The starting design is a 116-residue nanobody, modelled against a bacterial zinc finger CHC2-type domain-containing protein.

Target sequence: MSLPIERVKDQLDIVSYIQTYVPSLKKAGRTYKACCPFHNEKTPSFVVNPETQQWRCYGSCATGGDIFSFAMKYHNWTFAEALTELAKHANVELKPQNAAAKAAARG

Starting nanobody: QLQLVESGGGLVQAGGSMRLSCAASGSGGALQDGWHRQAPGKQRELVAAIVSGYIQDDDSVKGRFTISRDNTKNTVYLQMNSLKVEDTAVYYCARSPSENPSLIYWGQGTQVTVSS

Co-folded model of the target and the binder:
Amino acid sequence: MSLPIERVKDQLDIVSYIQTYVPSLKKAGRTYKACCPFHNEKTPSFVVNPETQQWRCYGSCATGGDIFSFAMKYHNWTFAEALTELAKHANVELKPQNAAAKAAARG
Amino acid sequence: QLQLVESGGGLVQAGGSMRLSCAASGSGGALQDGWHRQAPGKQRELVAAIVSGYIQDDDSVKGRFTISRDNTKNTVYLQMNSLKVEDTAVYYCARSPSENPSLIYWGQGTQVTVSS
């Protein structure tokens, strides 16, 4: 049984997730490509690899990562916010711990 | 380098309680922590995990075991209540450190034996 972060990643597909926010993402051979959502450009440099479940901008951003890093950067989320939202997408159940149990009514 | 040391295990009567501790050293922070157990002849399985203020626990221990973290002591706890003979296992703590989130470090394990 995997730890929570690994469970979330195992249940999600980075291509499908990113396509929701970058609908221009299209298959190009073994990867998917689009113009990067994080900077302005006319030539596609944003690459998503379904085998590694990683994205990378080969343009001016020169950055990349997994589905968590995309969600954090695209939405301007903290890791905790990304965890909460991605766990919902993955149907991975997470409970607020004891002190946060009272806060569970808010979130 | 990150080291995890479990303590608090031993022999306990069914229906009793026990608290396990996992002291961490050599790391800046924790992205996620977990307690796993391995019973004789079985695979190691997740018992409870904590990540960013959220918990996940196995259905077999739901309502009986509570994971918590004390950041000032860099220690993770597993409070075990209403213990059953089938909870008998070696308990291991695990951590994914913030600085190396793709890695999982393990402690050496502590034996918990629940007698009827």

Numbering runs sequentially along each chain, with no antibody scheme. Target residues are always marked "target", and all others are the binder's.

In CDR1, L31 lies against target I5 and F79, while Q32 hydrogen-bonds to target E6 and the backbone of target I5. Framework H36 and CDR3's I104 both meet target L3. CDR2 sets V51 against target P4, I5 and L83, then follows a loop, pairing its backbone with target K95 and Q97.

Structures and outcomes alike are computed: a prediction, not an assay, decides each comparison. Each trial modifies the parent, meaning the best design so far.

## Trial 1: S52T and Y54R

In CDR2, S52 grazes target F79, A80 and L83, and Y54 rests on target L94, K95 and P96. Following these swaps, the target is predicted to be bound far worse than by the parent. No reliable pose emerges. Losing the aromatic ring against the loop is a plausible cause, though neither swap is isolated.

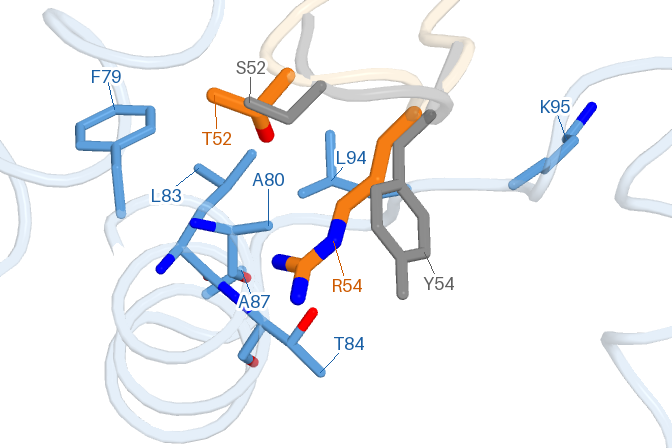
S52T and Y54R on the parent's pose near target F79, L83, L94 and K95, with old side chains gray, new ones orange and target residues blue. Dashes in these pictures mark polar contacts in a single prediction; the discussion ignores those that don't recur across predictions.

## Trial 2: P97L

P97, in CDR3, has no steady target contact. With leucine there, this binder is expected to bind more tightly, and P97L is carried forward. L97 makes no steady contact either. Elsewhere, L46 replaces Q56 in packing against target R7, and A94 reaches target L3. Removing proline's backbone constraint may let CDR3 settle differently.

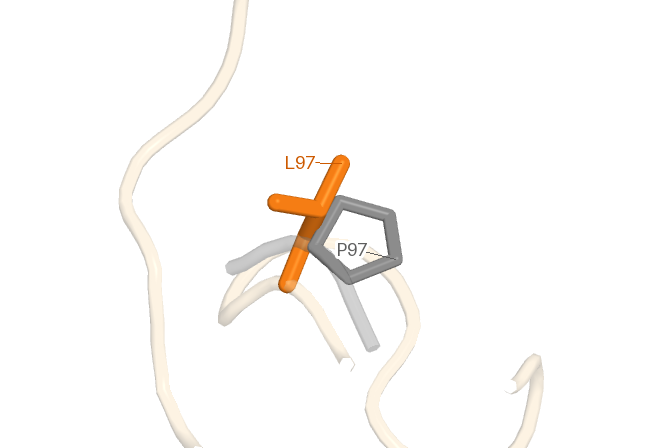
P97L, with no target residue close enough to draw.

## Trial 3: D33L

CDR1's D33 only brushes target L3. Should the binder carry D33L, its predicted affinity falls sharply. The complex has no dependable arrangement, which such a faint contact doesn't explain.

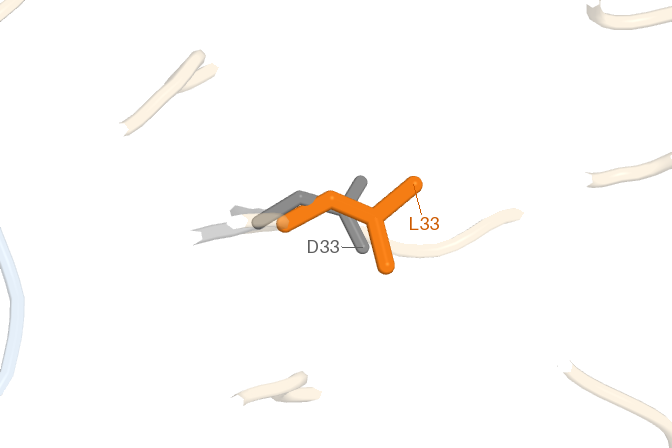
D33L on the parent's pose, with no target residue near enough to draw.

## Trial 4: S96W and I104S

In CDR3, S96 skims target L3 and I104 packs against it. These swaps likely make a far poorer binder than the parent. The pose becomes uncertain, perhaps through crowding by tryptophan, loss of isoleucine's nonpolar surface, or both.

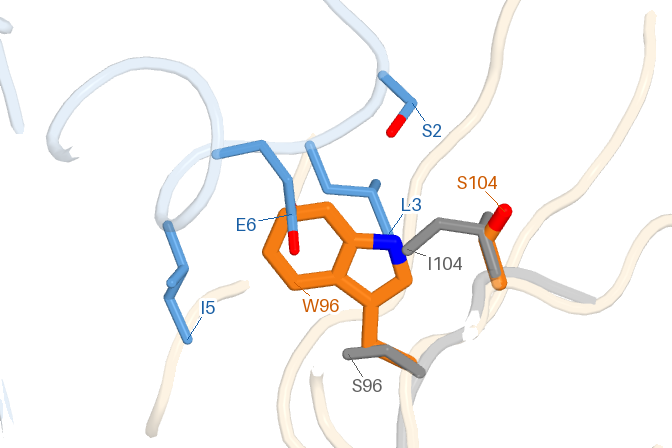
S96W and I104S on the parent's pose, beside target S2, L3, I5 and E6.

## Trial 5: I55L and S96N

I55, in CDR2, shares a backbone hydrogen bond with target K95 and leans on target Q97, while S96 grazes target L3. The computed interface is much worse than the parent's. Yet L55 keeps both contacts, and N96 gains a hydrogen bond to target E6. Packing changes elsewhere, with Y54 leaving target T84, but the contacts offer no clear explanation.

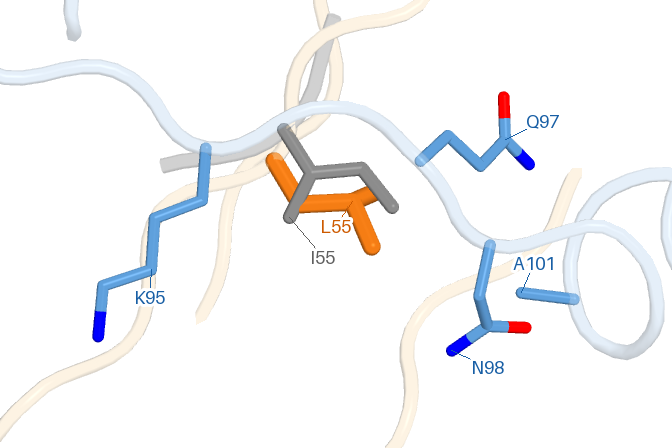
I55L beside target K95, Q97, N98 and A101.

## Trial 6: I104Y

I104 sits against target L3. After this swap, the target is expected to be bound far less well. No convincing pose forms. The site probably suits isoleucine's compact aliphatic shape better than a long, polar-tipped ring.

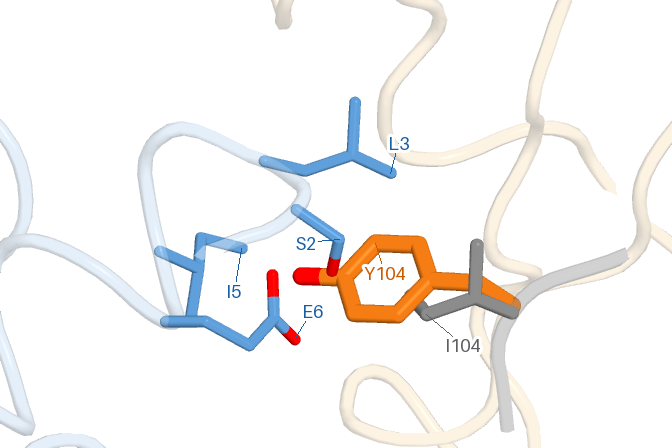
I104Y on the parent's pose, near target L3, I5 and E6.

## Trial 7: D33Y and I104T

Both old residues meet target L3, D33 faintly and I104 closely. With these swaps, the binder is predicted to bind less tightly. Y33 and T104 only graze that leucine, and A94 loses it, although S102 gains a hydrogen bond to target K9. Thinner packing around target L3 may be responsible.

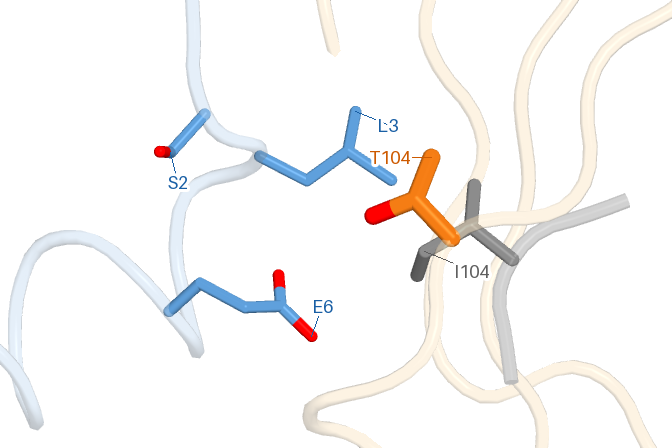
I104T beside target S2, L3 and E6.

## Trial 8: Q32E

Q32 touches target L3 and I5, hydrogen-bonding to the latter's backbone and to target E6. Should the binder carry Q32E, its modelled affinity drops steeply. There is no trustworthy pose. Glutamate keeps glutamine's shape but lacks its hydrogen-bond donor, and its charge probably repels target E6.

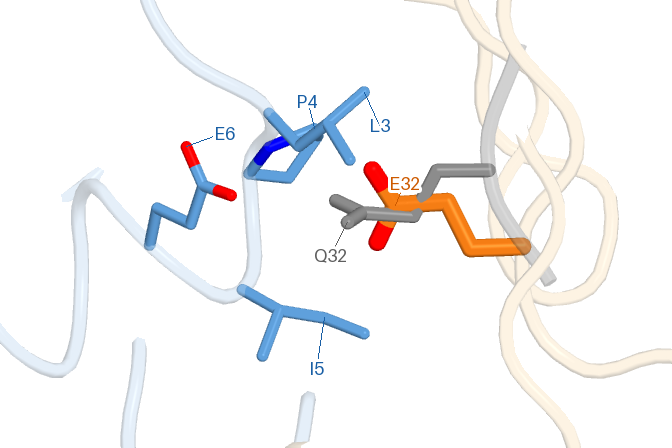
Q32E among target L3, P4, I5 and E6.

## Trial 9: G34A and D57S

In this parent, CDR1's G34 barely reaches target L3, and CDR2's D57 only brushes target K95. The pair likely gives a much poorer binder. Its placement is unresolved. An added methyl may not fit at position 34, or the lost charge may matter, and this trial can't separate them.

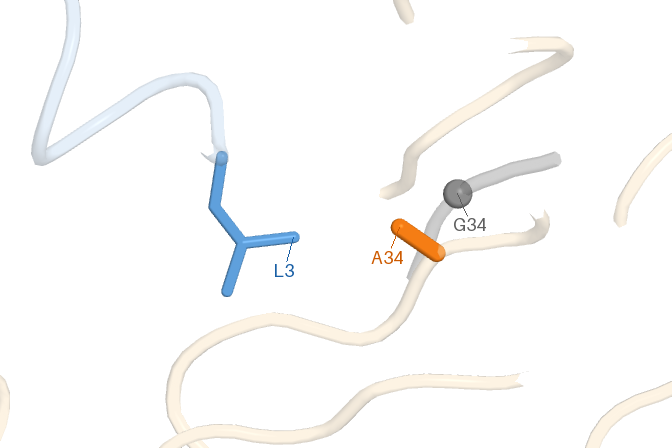
G34A next to target L3.

## Trial 10: Q32M and D33V

Q32 hydrogen-bonds to target I5 and E6, while D33 skims target L3. The predicted interface falls far short of the parent's, with no settled pose. Methionine cannot reproduce the amide's hydrogen bonds, a plausible cause, though replacing D33 was also costly alone.

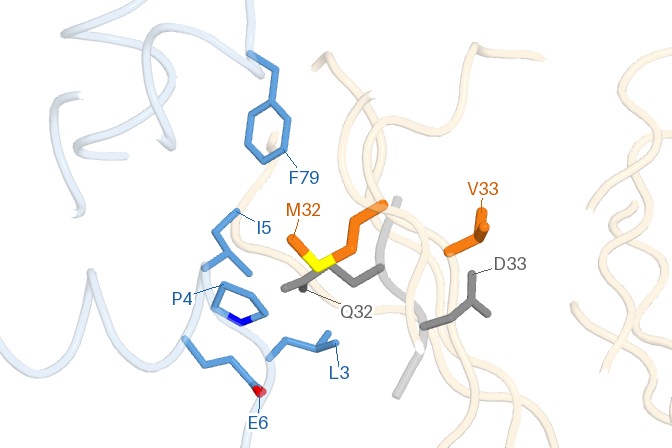
Q32M and D33V near target L3, I5, E6 and F79.

## Trial 11: Q32L and Y54L

Q32 engages target L3, I5 and E6, and Y54 covers target T84 and L94 through P96. Following these swaps, the target is predicted to be bound far worse. No credible complex results. Leucine supplies neither an amide nor a broad ring, so both patches may suffer.

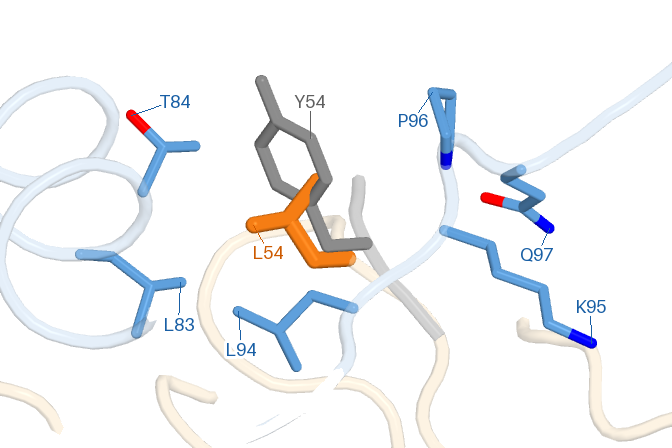
Y54L on the parent's pose, beside target T84, L94, K95 and P96.

## Trial 12: L31V and V51T

L31 contacts target I5 and F79, and V51 contacts target P4, I5 and L83. So changed, the binder is expected to hold much less tightly. The pose shifts: V31 loses target I5, T51 trades target L83 for target F79, and Q32's hydrogen bonds disappear. Shortening one side chain and making the other polar probably unseats this hydrophobic cluster.

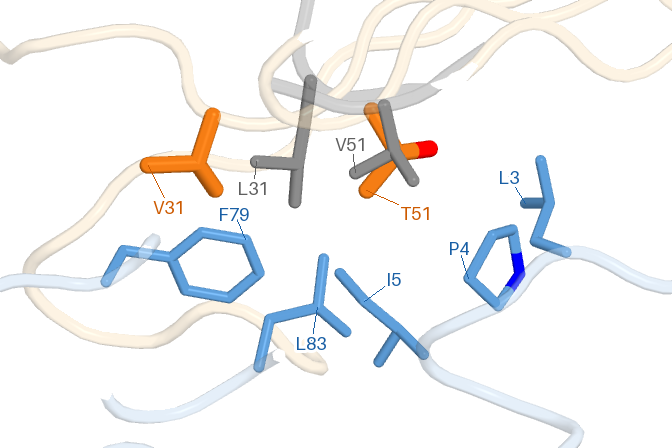
L31V and V51T among target P4, I5, F79 and L83.

## Trial 13: S52Y and S96W

S52 lightly touches target F79, A80 and L83, as S96 does target L3. Should the binder carry both aromatics, its computed affinity plunges. It finds no reliable pose, suggesting that at least one site lacks room for a ring.

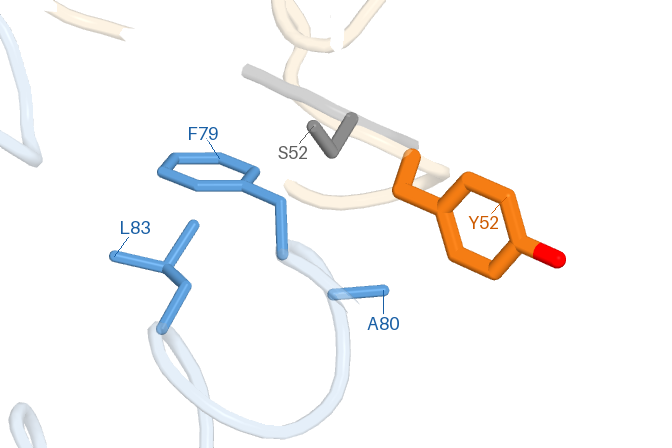
S52Y beside target F79, A80 and L83.

## Trial 14: L31V and R95K

L31 rests on target I5 and F79, while CDR3's R95 grazes target L3. The result is likely a far weaker binder than the parent. Its pose is undetermined. Valine's shorter reach could explain both L31V results, but each includes a second swap.

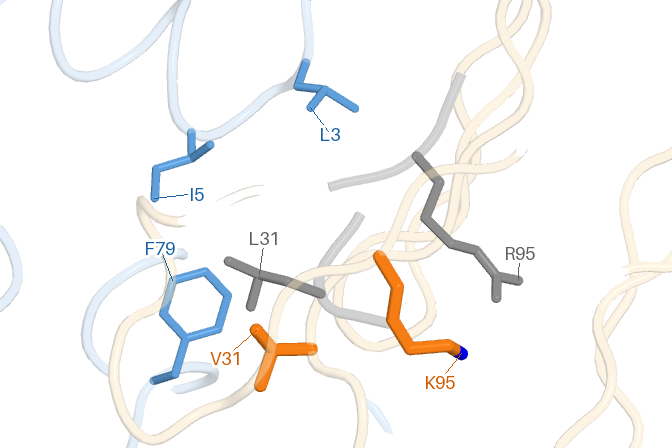
L31V and R95K near target L3, I5 and F79.

## Trial 15: P101R

P101, in CDR3, just brushes target E6. The modelled interface is better than the parent's, so P101R joins P97L. R101 forms a salt bridge with target D66 and a hydrogen bond to target S69, while H36 and Q56 gain hydrogen bonds to the target's backbone. Arginine's length and charge apparently recruit a polar patch beyond proline's reach.

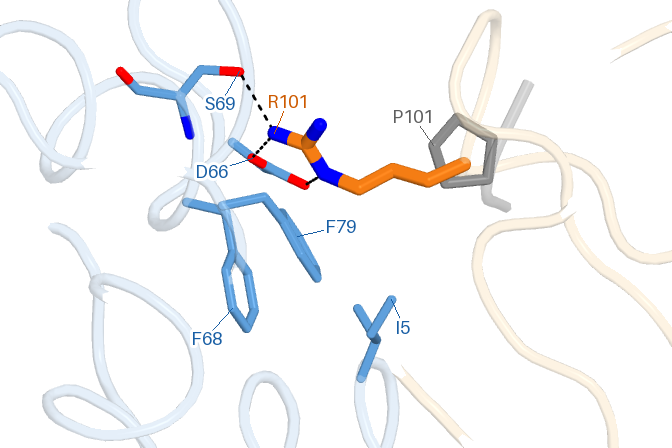
P101R with target D66, F68, S69 and F79.

## Trial 16: D57Q and S96T

In this parent, D57 forms a salt bridge with target K95, and S96 has no steady contact. Following these swaps, the target is predicted to be bound better, and both are kept. Q57 gives up the bridge and merely grazes target M1, while T96 makes no lasting contact. Q32 gains packing on target P4 and L46 on target L3, so the benefit may be indirect. Neither swap can be credited alone.

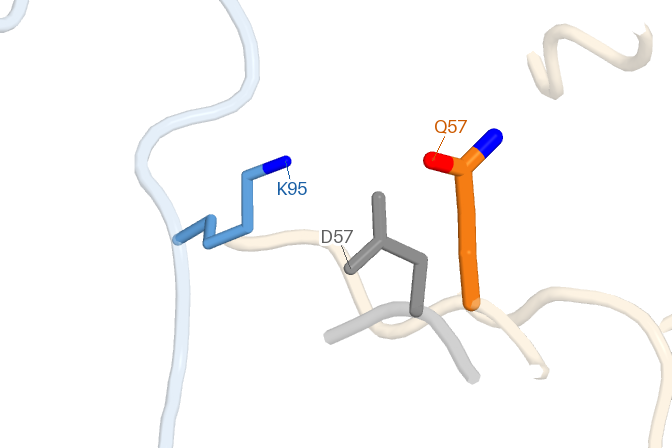
D57Q beside target K95.

## Trial 17: L97T and I104D

L97 has no stable target contact, while I104 now lies against target L3 and E6. With these swaps, the binder is expected to bind less tightly. T97 stays out of steady contact, D104 scarcely reaches target L3, and R101 loses packing against target F79. An acid probably suits the spot beside target L3 and E6 poorly, though L97T may contribute.

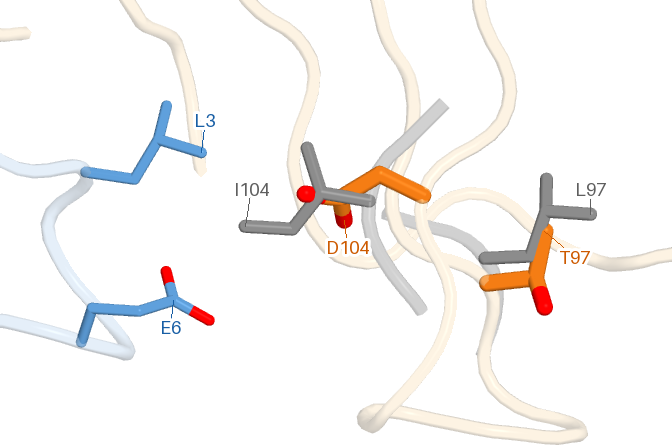
L97T and I104D with target L3 and E6.

## Trial 18: Q32E

In the current parent, Q32 meets target L3, P4 and I5 and retains its original hydrogen bonds. Should this binder carry Q32E, its predicted affinity falls a long way. E32 keeps the packing and the bond to target I5's backbone but loses the one to target E6, which I104 also leaves. That again points to repulsion between neighbouring acids.

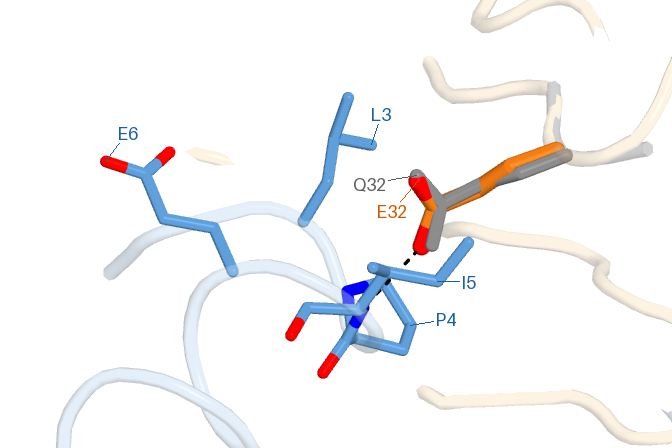
Q32E beside target L3, P4, I5 and E6.

## What this target wants

The best design comes from trial 16 and carries D57Q, S96T, P97L and P101R. It is predicted to bind far better than the start, with moderate confidence in its modelled interface.

Final sequence: QLQLVESGGGLVQAGGSMRLSCAASGSGGALQDGWHRQAPGKQRELVAAIVSGYIQQDDSVKGRFTISRDNTKNTVYLQMNSLKVEDTAVYYCARTLSENRSLIYWGQGTQVTVSS

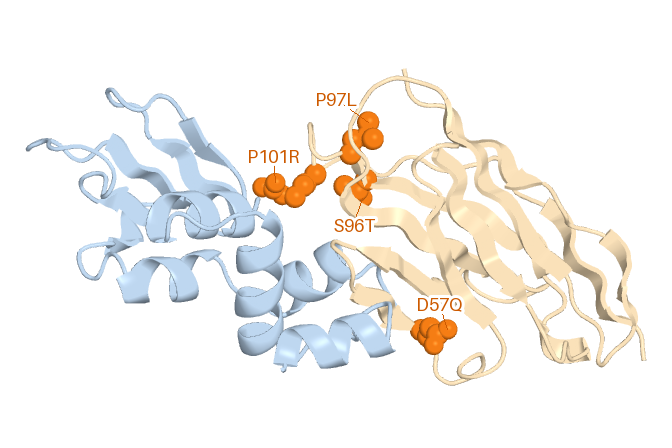
The final complex, with the target pale blue, the binder pale orange and side chains that differ from the start as orange spheres.

The predictions favor nonpolar packing over target L3, P4, I5, F79 and L83, supplied by L31, V51 and I104, with a neutral amide at Q32 bonding to target I5 and E6. Along the target's L94 to Q97 loop, they favor keeping Y54's ring and the backbone pairing of G53 and I55. They also favor arginine at 101 to reach target D66 and S69, leucine over proline at 97, and Q57 with T96 as a pair.

They disfavor an acid at 32, leucine at 33 and tyrosine at 104. Less certainly, since the evidence comes from paired swaps, they argue against aromatics at 52 or 96, small polar residues at 104, and shorter or more polar side chains at 31 and 51.